Mutating a minibinder against an Actinomycetes methyltransferase domain

The target is a methyltransferase domain-containing protein from Actinomycetes.

Target sequence: MSAQYIALFDGGGQAHADDTALIRDQLAGLDGAVLDLGCGPGHWTAYLHSLGVEVTGIDLVPEFIDHARANFPGPAFRLGSMTELDVPDHSVAGILSWYSTIHLPPPELDHVLAEFRRMLTPSGRLVIGFFDSEDEVAEFDHKVLTAYRWPVDEFSARLTRAGFTELQRLQQQFPDRPDRRYAAIAATAT

Starting binder sequence: SEEEIIKEFVKRLKKMSDDELWNKWGRIAMALFEDDDEDEELLEKLYEEVDKEIAKRMRKRKR

Modelled complex:
Amino acid sequence: MSAQYIALFDGGGQAHADDTALIRDQLAGLDGAVLDLGCGPGHWTAYLHSLGVEVTGIDLVPEFIDHARANFPGPAFRLGSMTELDVPDHSVAGILSWYSTIHLPPPELDHVLAEFRRMLTPSGRLVIGFFDSEDEVAEFDHKVLTAYRWPVDEFSARLTRAGFTELQRLQQQFPDRPDRRYAAIAATAT
Amino acid sequence: SEEEIIKEFVKRLKKMSDDELWNKWGRIAMALFEDDDEDEELLEKLYEEVDKEIAKRMRKRKR
């Protein structure tokens, strides 16, 4: 039973890699502004802010921004699309994109990765979370929207083509849903 | 029962470190995204409790 397992048995002592640790270790020490692109209701923006990061959350969905502003009064939150941001070249030290590119078909992902590279300072940091796929890029339906799963090596190759160098990756499976796979890559702008 | 699971969950949340709490939130958010029809109502209630605890801690840090 997945929910009961998550509530009572999937405790904080798990031996597997830790998304919070990746986000903290890669983004909390940066000197400069960080964007949380596709911040949703604001929880990761709030986390980074609690660590002293100069972070702004940006999301397209008005209800998410309303929730974020109401519940997390410290950091800045803005309504906007990550595909249409008025962010100057080389102006931010870090980007978090946590499962916020999952609905982009491959050509649109490539465009967004190029925009991330443009926004980041030299040596700036990207942390990006996405759904893992074993062999090939795969579509799946989530409610009424198509989402994509990516082999981590293919995603990393696209990052490299966009001007990034991979620093760290996570691949995760959890006992309650072993058929579901999750990935994240931290990369530096080169 | 669901009520007992939620009560025990809330007790655990209050004892979690910030890193543990955000990890738990992330796990619940992902489970809701991937949607298992069997559990959705309980997961939503667990999400609400984690969301409340996170918001409470963030407010305590503001002066």

None of these binders has been made or assayed, so every structure and binding effect is a prediction.

The first variant carries D35G, in a binder loop, and K62N, in helix 3. Asp35 has no lasting partner, and Lys62 only grazes target Pro73. The pair is predicted to stabilize the complex and becomes part of the parent sequence. Asn62 now rests against Pro73, while Gly35 touches nothing but may ease the loop's turn. Either could be responsible.

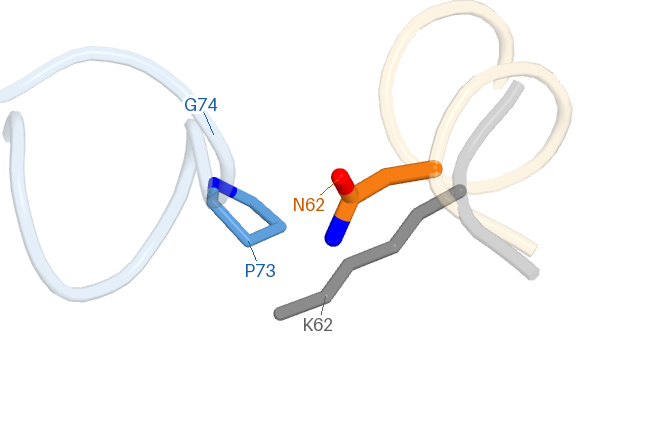
K62N near target Pro73 and Gly74, with the old side chain gray, the new one orange and target residues blue. Throughout, dashed lines are the polar contacts of just the one model drawn; only those that persist from model to model count as bonds in the text.

Next come F33S and G35H. Phe33, in helix 2, lies against target Ile102, Phe131 and His142, whereas Gly35 is free. Predicted stability is about the same, so the parent sequence stays. His35 finds no partner, and Ser33 keeps the backbone hydrogen bond to His142, which may matter more than the ring.

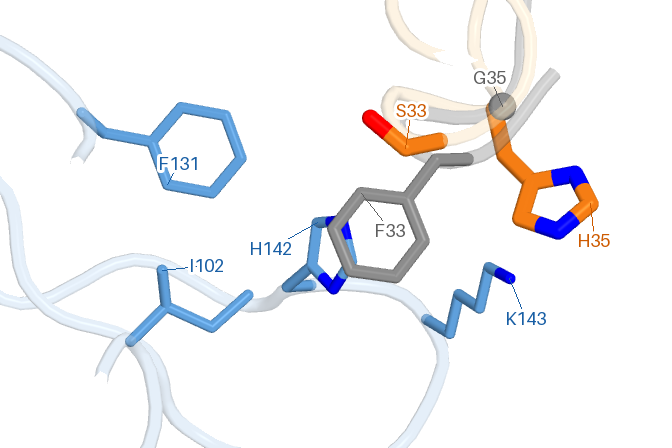
F33S and G35H with target Ile102, Phe131, His142 and Lys143.

R12W replaces a helix 1 arginine that packs against target Leu8 and hydrogen-bonds to its backbone, while L43F replaces a helix 3 leucine touching target Ala3. This variant is predicted to destabilize the complex. Both new rings reach Leu8, but the hydrogen bond disappears, as does one from binder Lys24 to target Ile6. Added bulk may be a poor trade for those bonds.

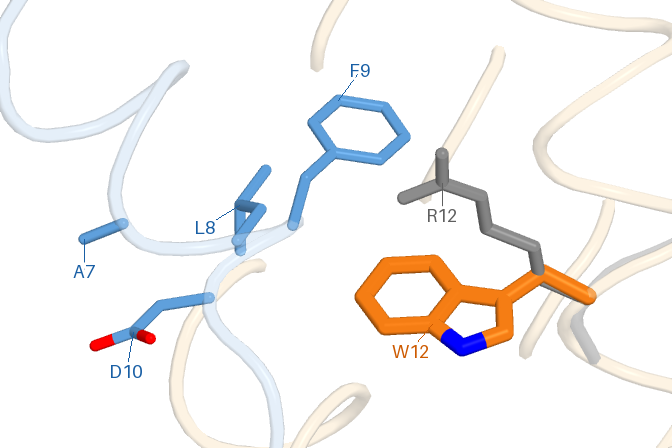
R12W beside target Ala7, Leu8, Phe9 and Asp10.

D19Q is paired with the loop mutation G35M. Asp19, in helix 2, touches target Thr20, forms a salt bridge with target Arg24 and hydrogen-bonds to target Tyr47. The prediction is a strongly destabilized complex. Gln19 keeps only Tyr47, and although the Met35 backbone bonds to target Lys143, binder Trp22 and Trp25 lose their bonds to target His43. Removing the charge plausibly loosens this end of the helix, though D19Q is not tested alone.

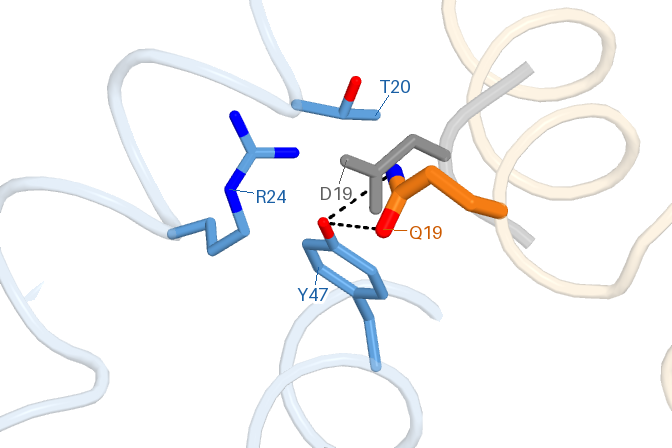
D19Q with target Thr20, Arg24 and Tyr47.

I5V shortens a helix 1 residue lying on target Gln4 and Leu8, and L43Y enlarges the leucine on target Ala3. The complex is predicted to be about as stable as before. Val5 keeps both partners, and Tyr43 adds target Ser2, Ile6 and a bond to the Ala3 backbone. The contacts do not explain why these additions bring no gain.

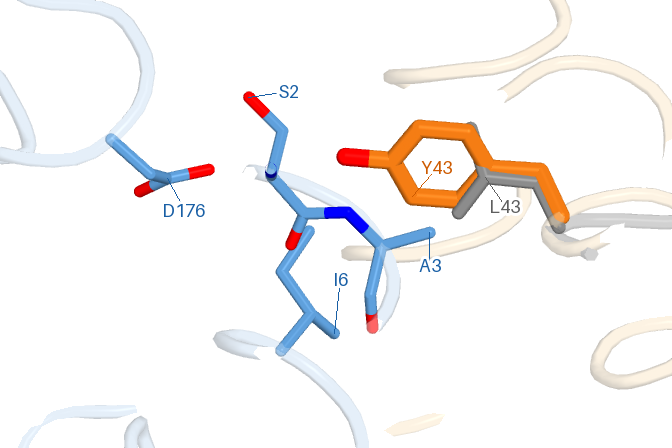
L43Y with target Ser2, Ala3, Ile6 and Asp176.

R12K revisits the arginine on target Leu8, while Y47F removes the hydroxyl from a helix 3 tyrosine that brushes target Pro41 and His43. Together they are predicted to destabilize the complex. Lys12 hardly reaches Leu8, and Phe47 has no lasting contact. Like tryptophan, lysine loses the bond to the Leu8 backbone, suggesting that arginine's reach and hydrogen-bonding head suit this spot.

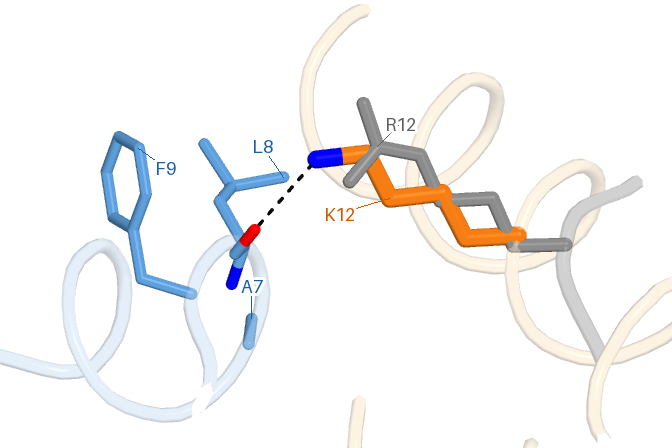
R12K beside target Ala7, Leu8 and Phe9.

Another variant combines K24R and D51H. Lys24, in helix 2, bonds to the backbone of target Ile6, and Asp51, in helix 3, bonds to target His43 and His67. These mutations are predicted to destabilize the complex severely. Arg24 adds bonds to target Phe9 and His16, but His51 leaves both of aspartate's partners for target Asn71. Binder Trp22 and Trp25 again lose their bonds to His43, so disruption around that histidine is a likely cause.

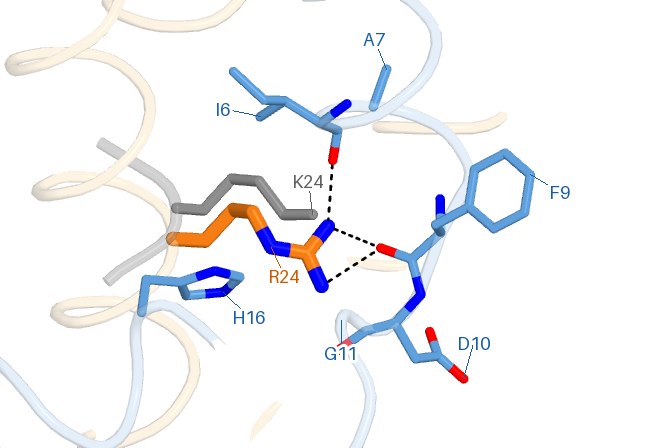
K24R with target Ile6, Phe9, Asp10 and His16.

W22M and W25Y change those helix 2 tryptophans. Both pack against target His43 and Trp44, and Trp22 also reaches target Ala46 and Tyr47. The variant is predicted to stabilize the complex, and both mutations join D35G and K62N in the parent sequence. Met22 gives up the bond to the His43 backbone but fits among target Thr20, His43, Trp44 and Tyr47, while Tyr25 still bonds to His43. Smaller side chains may let the helices settle better, as binder Met58 also gains packing.

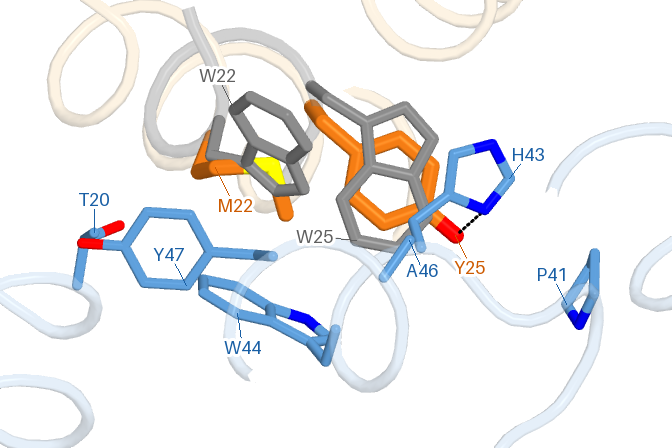
W22M and W25Y with target Thr20, His43, Trp44 and Tyr47.

On this new parent sequence, A31R lengthens a helix 2 alanine that skims target Ile6, and D51S shortens the aspartate bonded to target His43. Predicted stability hardly changes, although the binder shifts. Arg31 forms a salt bridge with target Asp176 but sits near the positive target Arg177, so attraction and repulsion may cancel. Ser51 retains the His43 bond, perhaps explaining why it is tolerated.

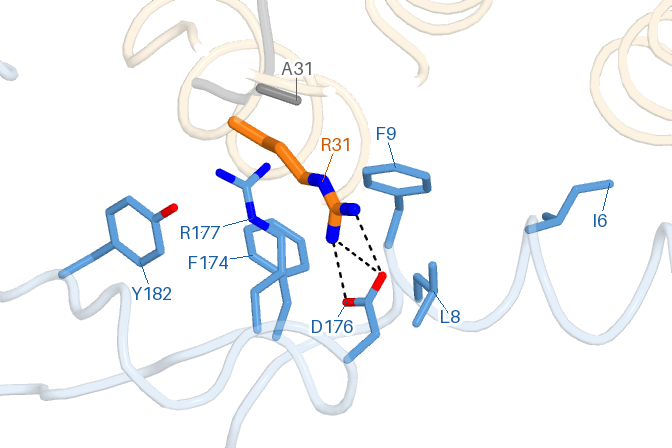
A31R with target Phe9, Phe174, Asp176 and Arg177.

A31R returns alongside N23D, which alters a helix 2 asparagine hydrogen-bonded to target Thr20. The predicted effect is neutral. Asp23 preserves those bonds, suggesting that either side chain serves, and Arg31 meets the same mixed charges.

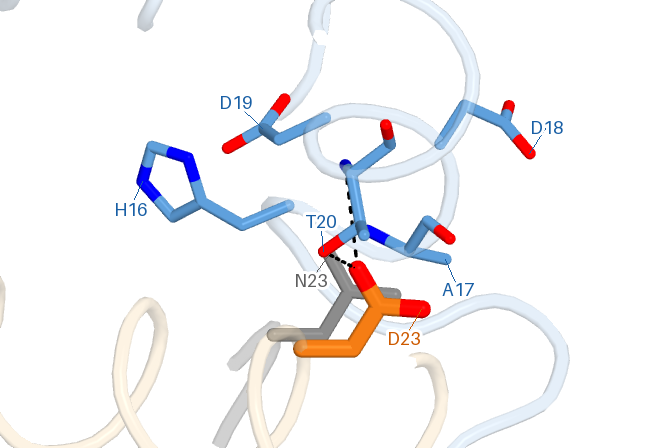
N23D beside the target stretch from His16 to Thr20.

M30I and A55I each introduce isoleucine. Met30, in helix 2, lies on target Tyr99 and Tyr182, and Ala55, in helix 3, just reaches target Asn71 and Phe72. The variant is predicted to leave stability unchanged. Ile30 adds target Phe131, and Ile55 packs more fully on its neighbors, so these sites seem to accept a branched side chain without rewarding it.

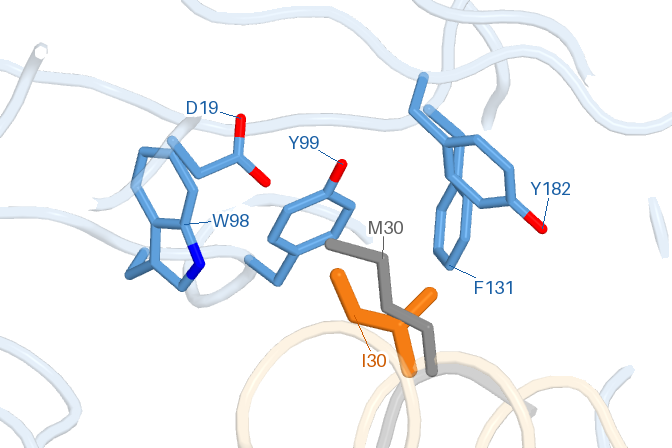
M30I with target Tyr99, Phe131 and Tyr182.

M22F puts a ring where methionine meets target Thr20, His43, Trp44 and Tyr47, and L42A trims a helix 3 leucine on target Ala3. A destabilized complex is predicted. Phe22 loses Thr20, Ala42 touches target Met1 instead of Ala3, and binder Asp39 loses its bonds to the backbone of target Ser2 and Ala3. Flexible methionine may fit better than either aromatic residue, though the missing leucine could equally be responsible.

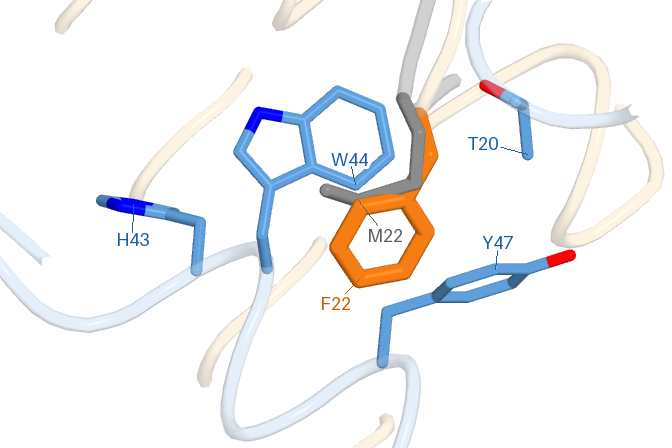
M22F with target Thr20, His43, Trp44 and Tyr47.

E8T changes a helix 1 glutamate resting on target Leu8, and D36E extends a loop aspartate that grazes target Arg177. Neither stabilization nor destabilization is predicted. Glu36 forms a salt bridge with target Arg180 while Thr8 nearly lets go of Leu8, possibly an even trade.

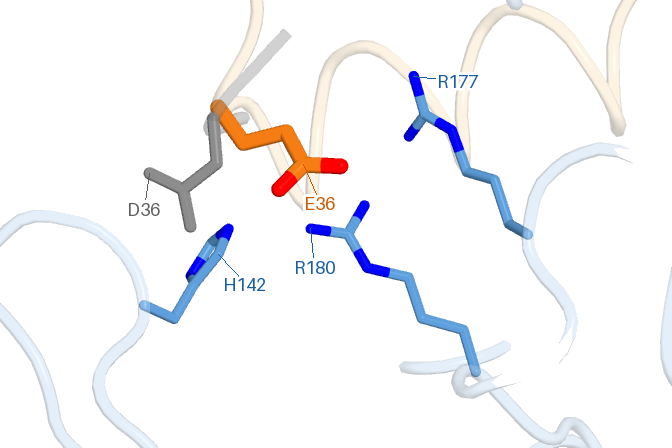
D36E with target His142, Arg177 and Arg180.

In helix 3, L43W replaces the leucine on target Ala3, and R59M replaces an arginine bonded to target Asn71. Predicted stability stays level. Trp43 covers target Ser2, Ala3 and Ile6, and Met59 packs against target Asn71 and Pro73. The extra packing may only make up for the lost bond.

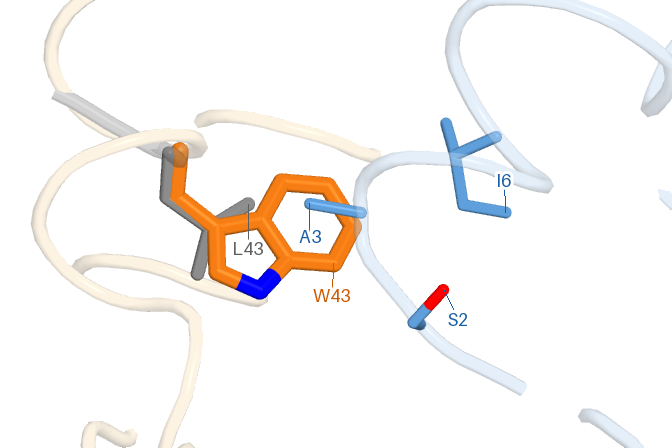
L43W with target Ser2, Ala3 and Ile6.

L43F is now combined with Y47L, changing the leucine on target Ala3 and the tyrosine near target Pro41 and His43. This combination is predicted to destabilize the complex. The binder shifts, Leu47 finds no partner, and Phe43 lies on target Gln4, Tyr5 and Leu8. Both variants with Phe43 fare poorly, but so do both lacking binder Tyr47, leaving the cause unresolved.

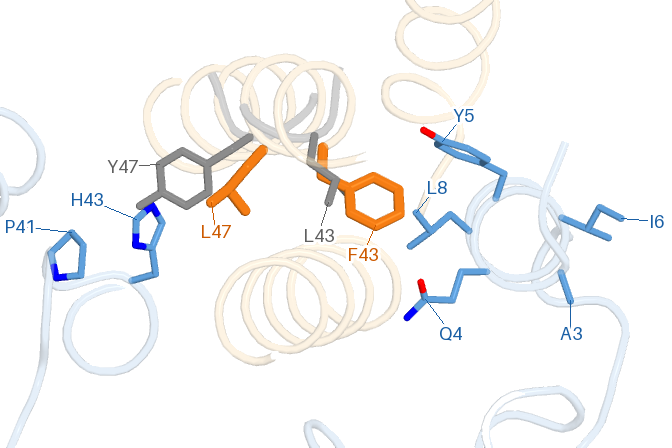
L43F and Y47L with target Ala3, Gln4, Tyr5, Leu8, Pro41 and His43.

E40P and L43Y alter early helix 3, where Glu40 forms a salt bridge with target Lys143 and Leu43 touches target Ala3. The complex is predicted to be similarly stable. Pro40 loses the bridge, and Tyr43 moves to target Leu8 as the binder shifts. New helix 1 packing on target Tyr5 and Phe9 may compensate.

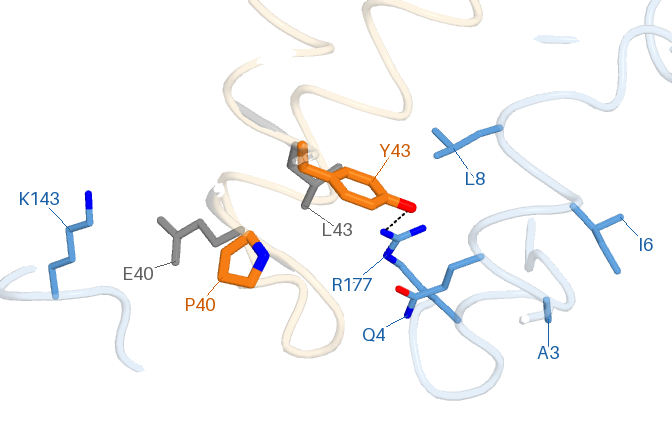
E40P and L43Y with target Ala3, Leu8 and Lys143.

The best design overall carries W22M, W25Y, D35G and K62N, and is predicted to form a more stable complex than the starting binder, with a confidently modelled interface.

Final sequence: SEEEIIKEFVKRLKKMSDDELMNKYGRIAMALFEGDDEDEELLEKLYEEVDKEIAKRMRKRNR

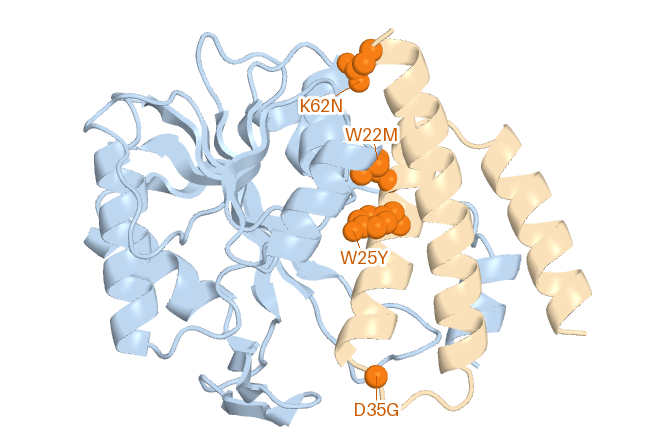
The final complex, with the target pale blue, the binder pale orange and the mutated side chains as orange spheres.

The predictions favor a binder that holds the region around target His43, using flexible methionine at position 22, hydrogen-bonding tyrosine at 25 and a small polar residue, aspartate or serine, at 51. They also favor a negative charge at 19 facing target Arg24, and arginine at 12 against the target Leu8 backbone. Hydrophobic methionine or isoleucine suits binder position 30, among the target's aromatic rings, and Gly35 with Asn62 is worth keeping. Because the mutations come in pairs, each single-position preference remains an inference.

Above all, the predictions argue against losing the hydrogen-bond network around target His43, even for new contacts elsewhere. More tentatively, they disfavor phenylalanine at binder positions 22 and 43, trimming binder Leu42 and replacing binder Tyr47.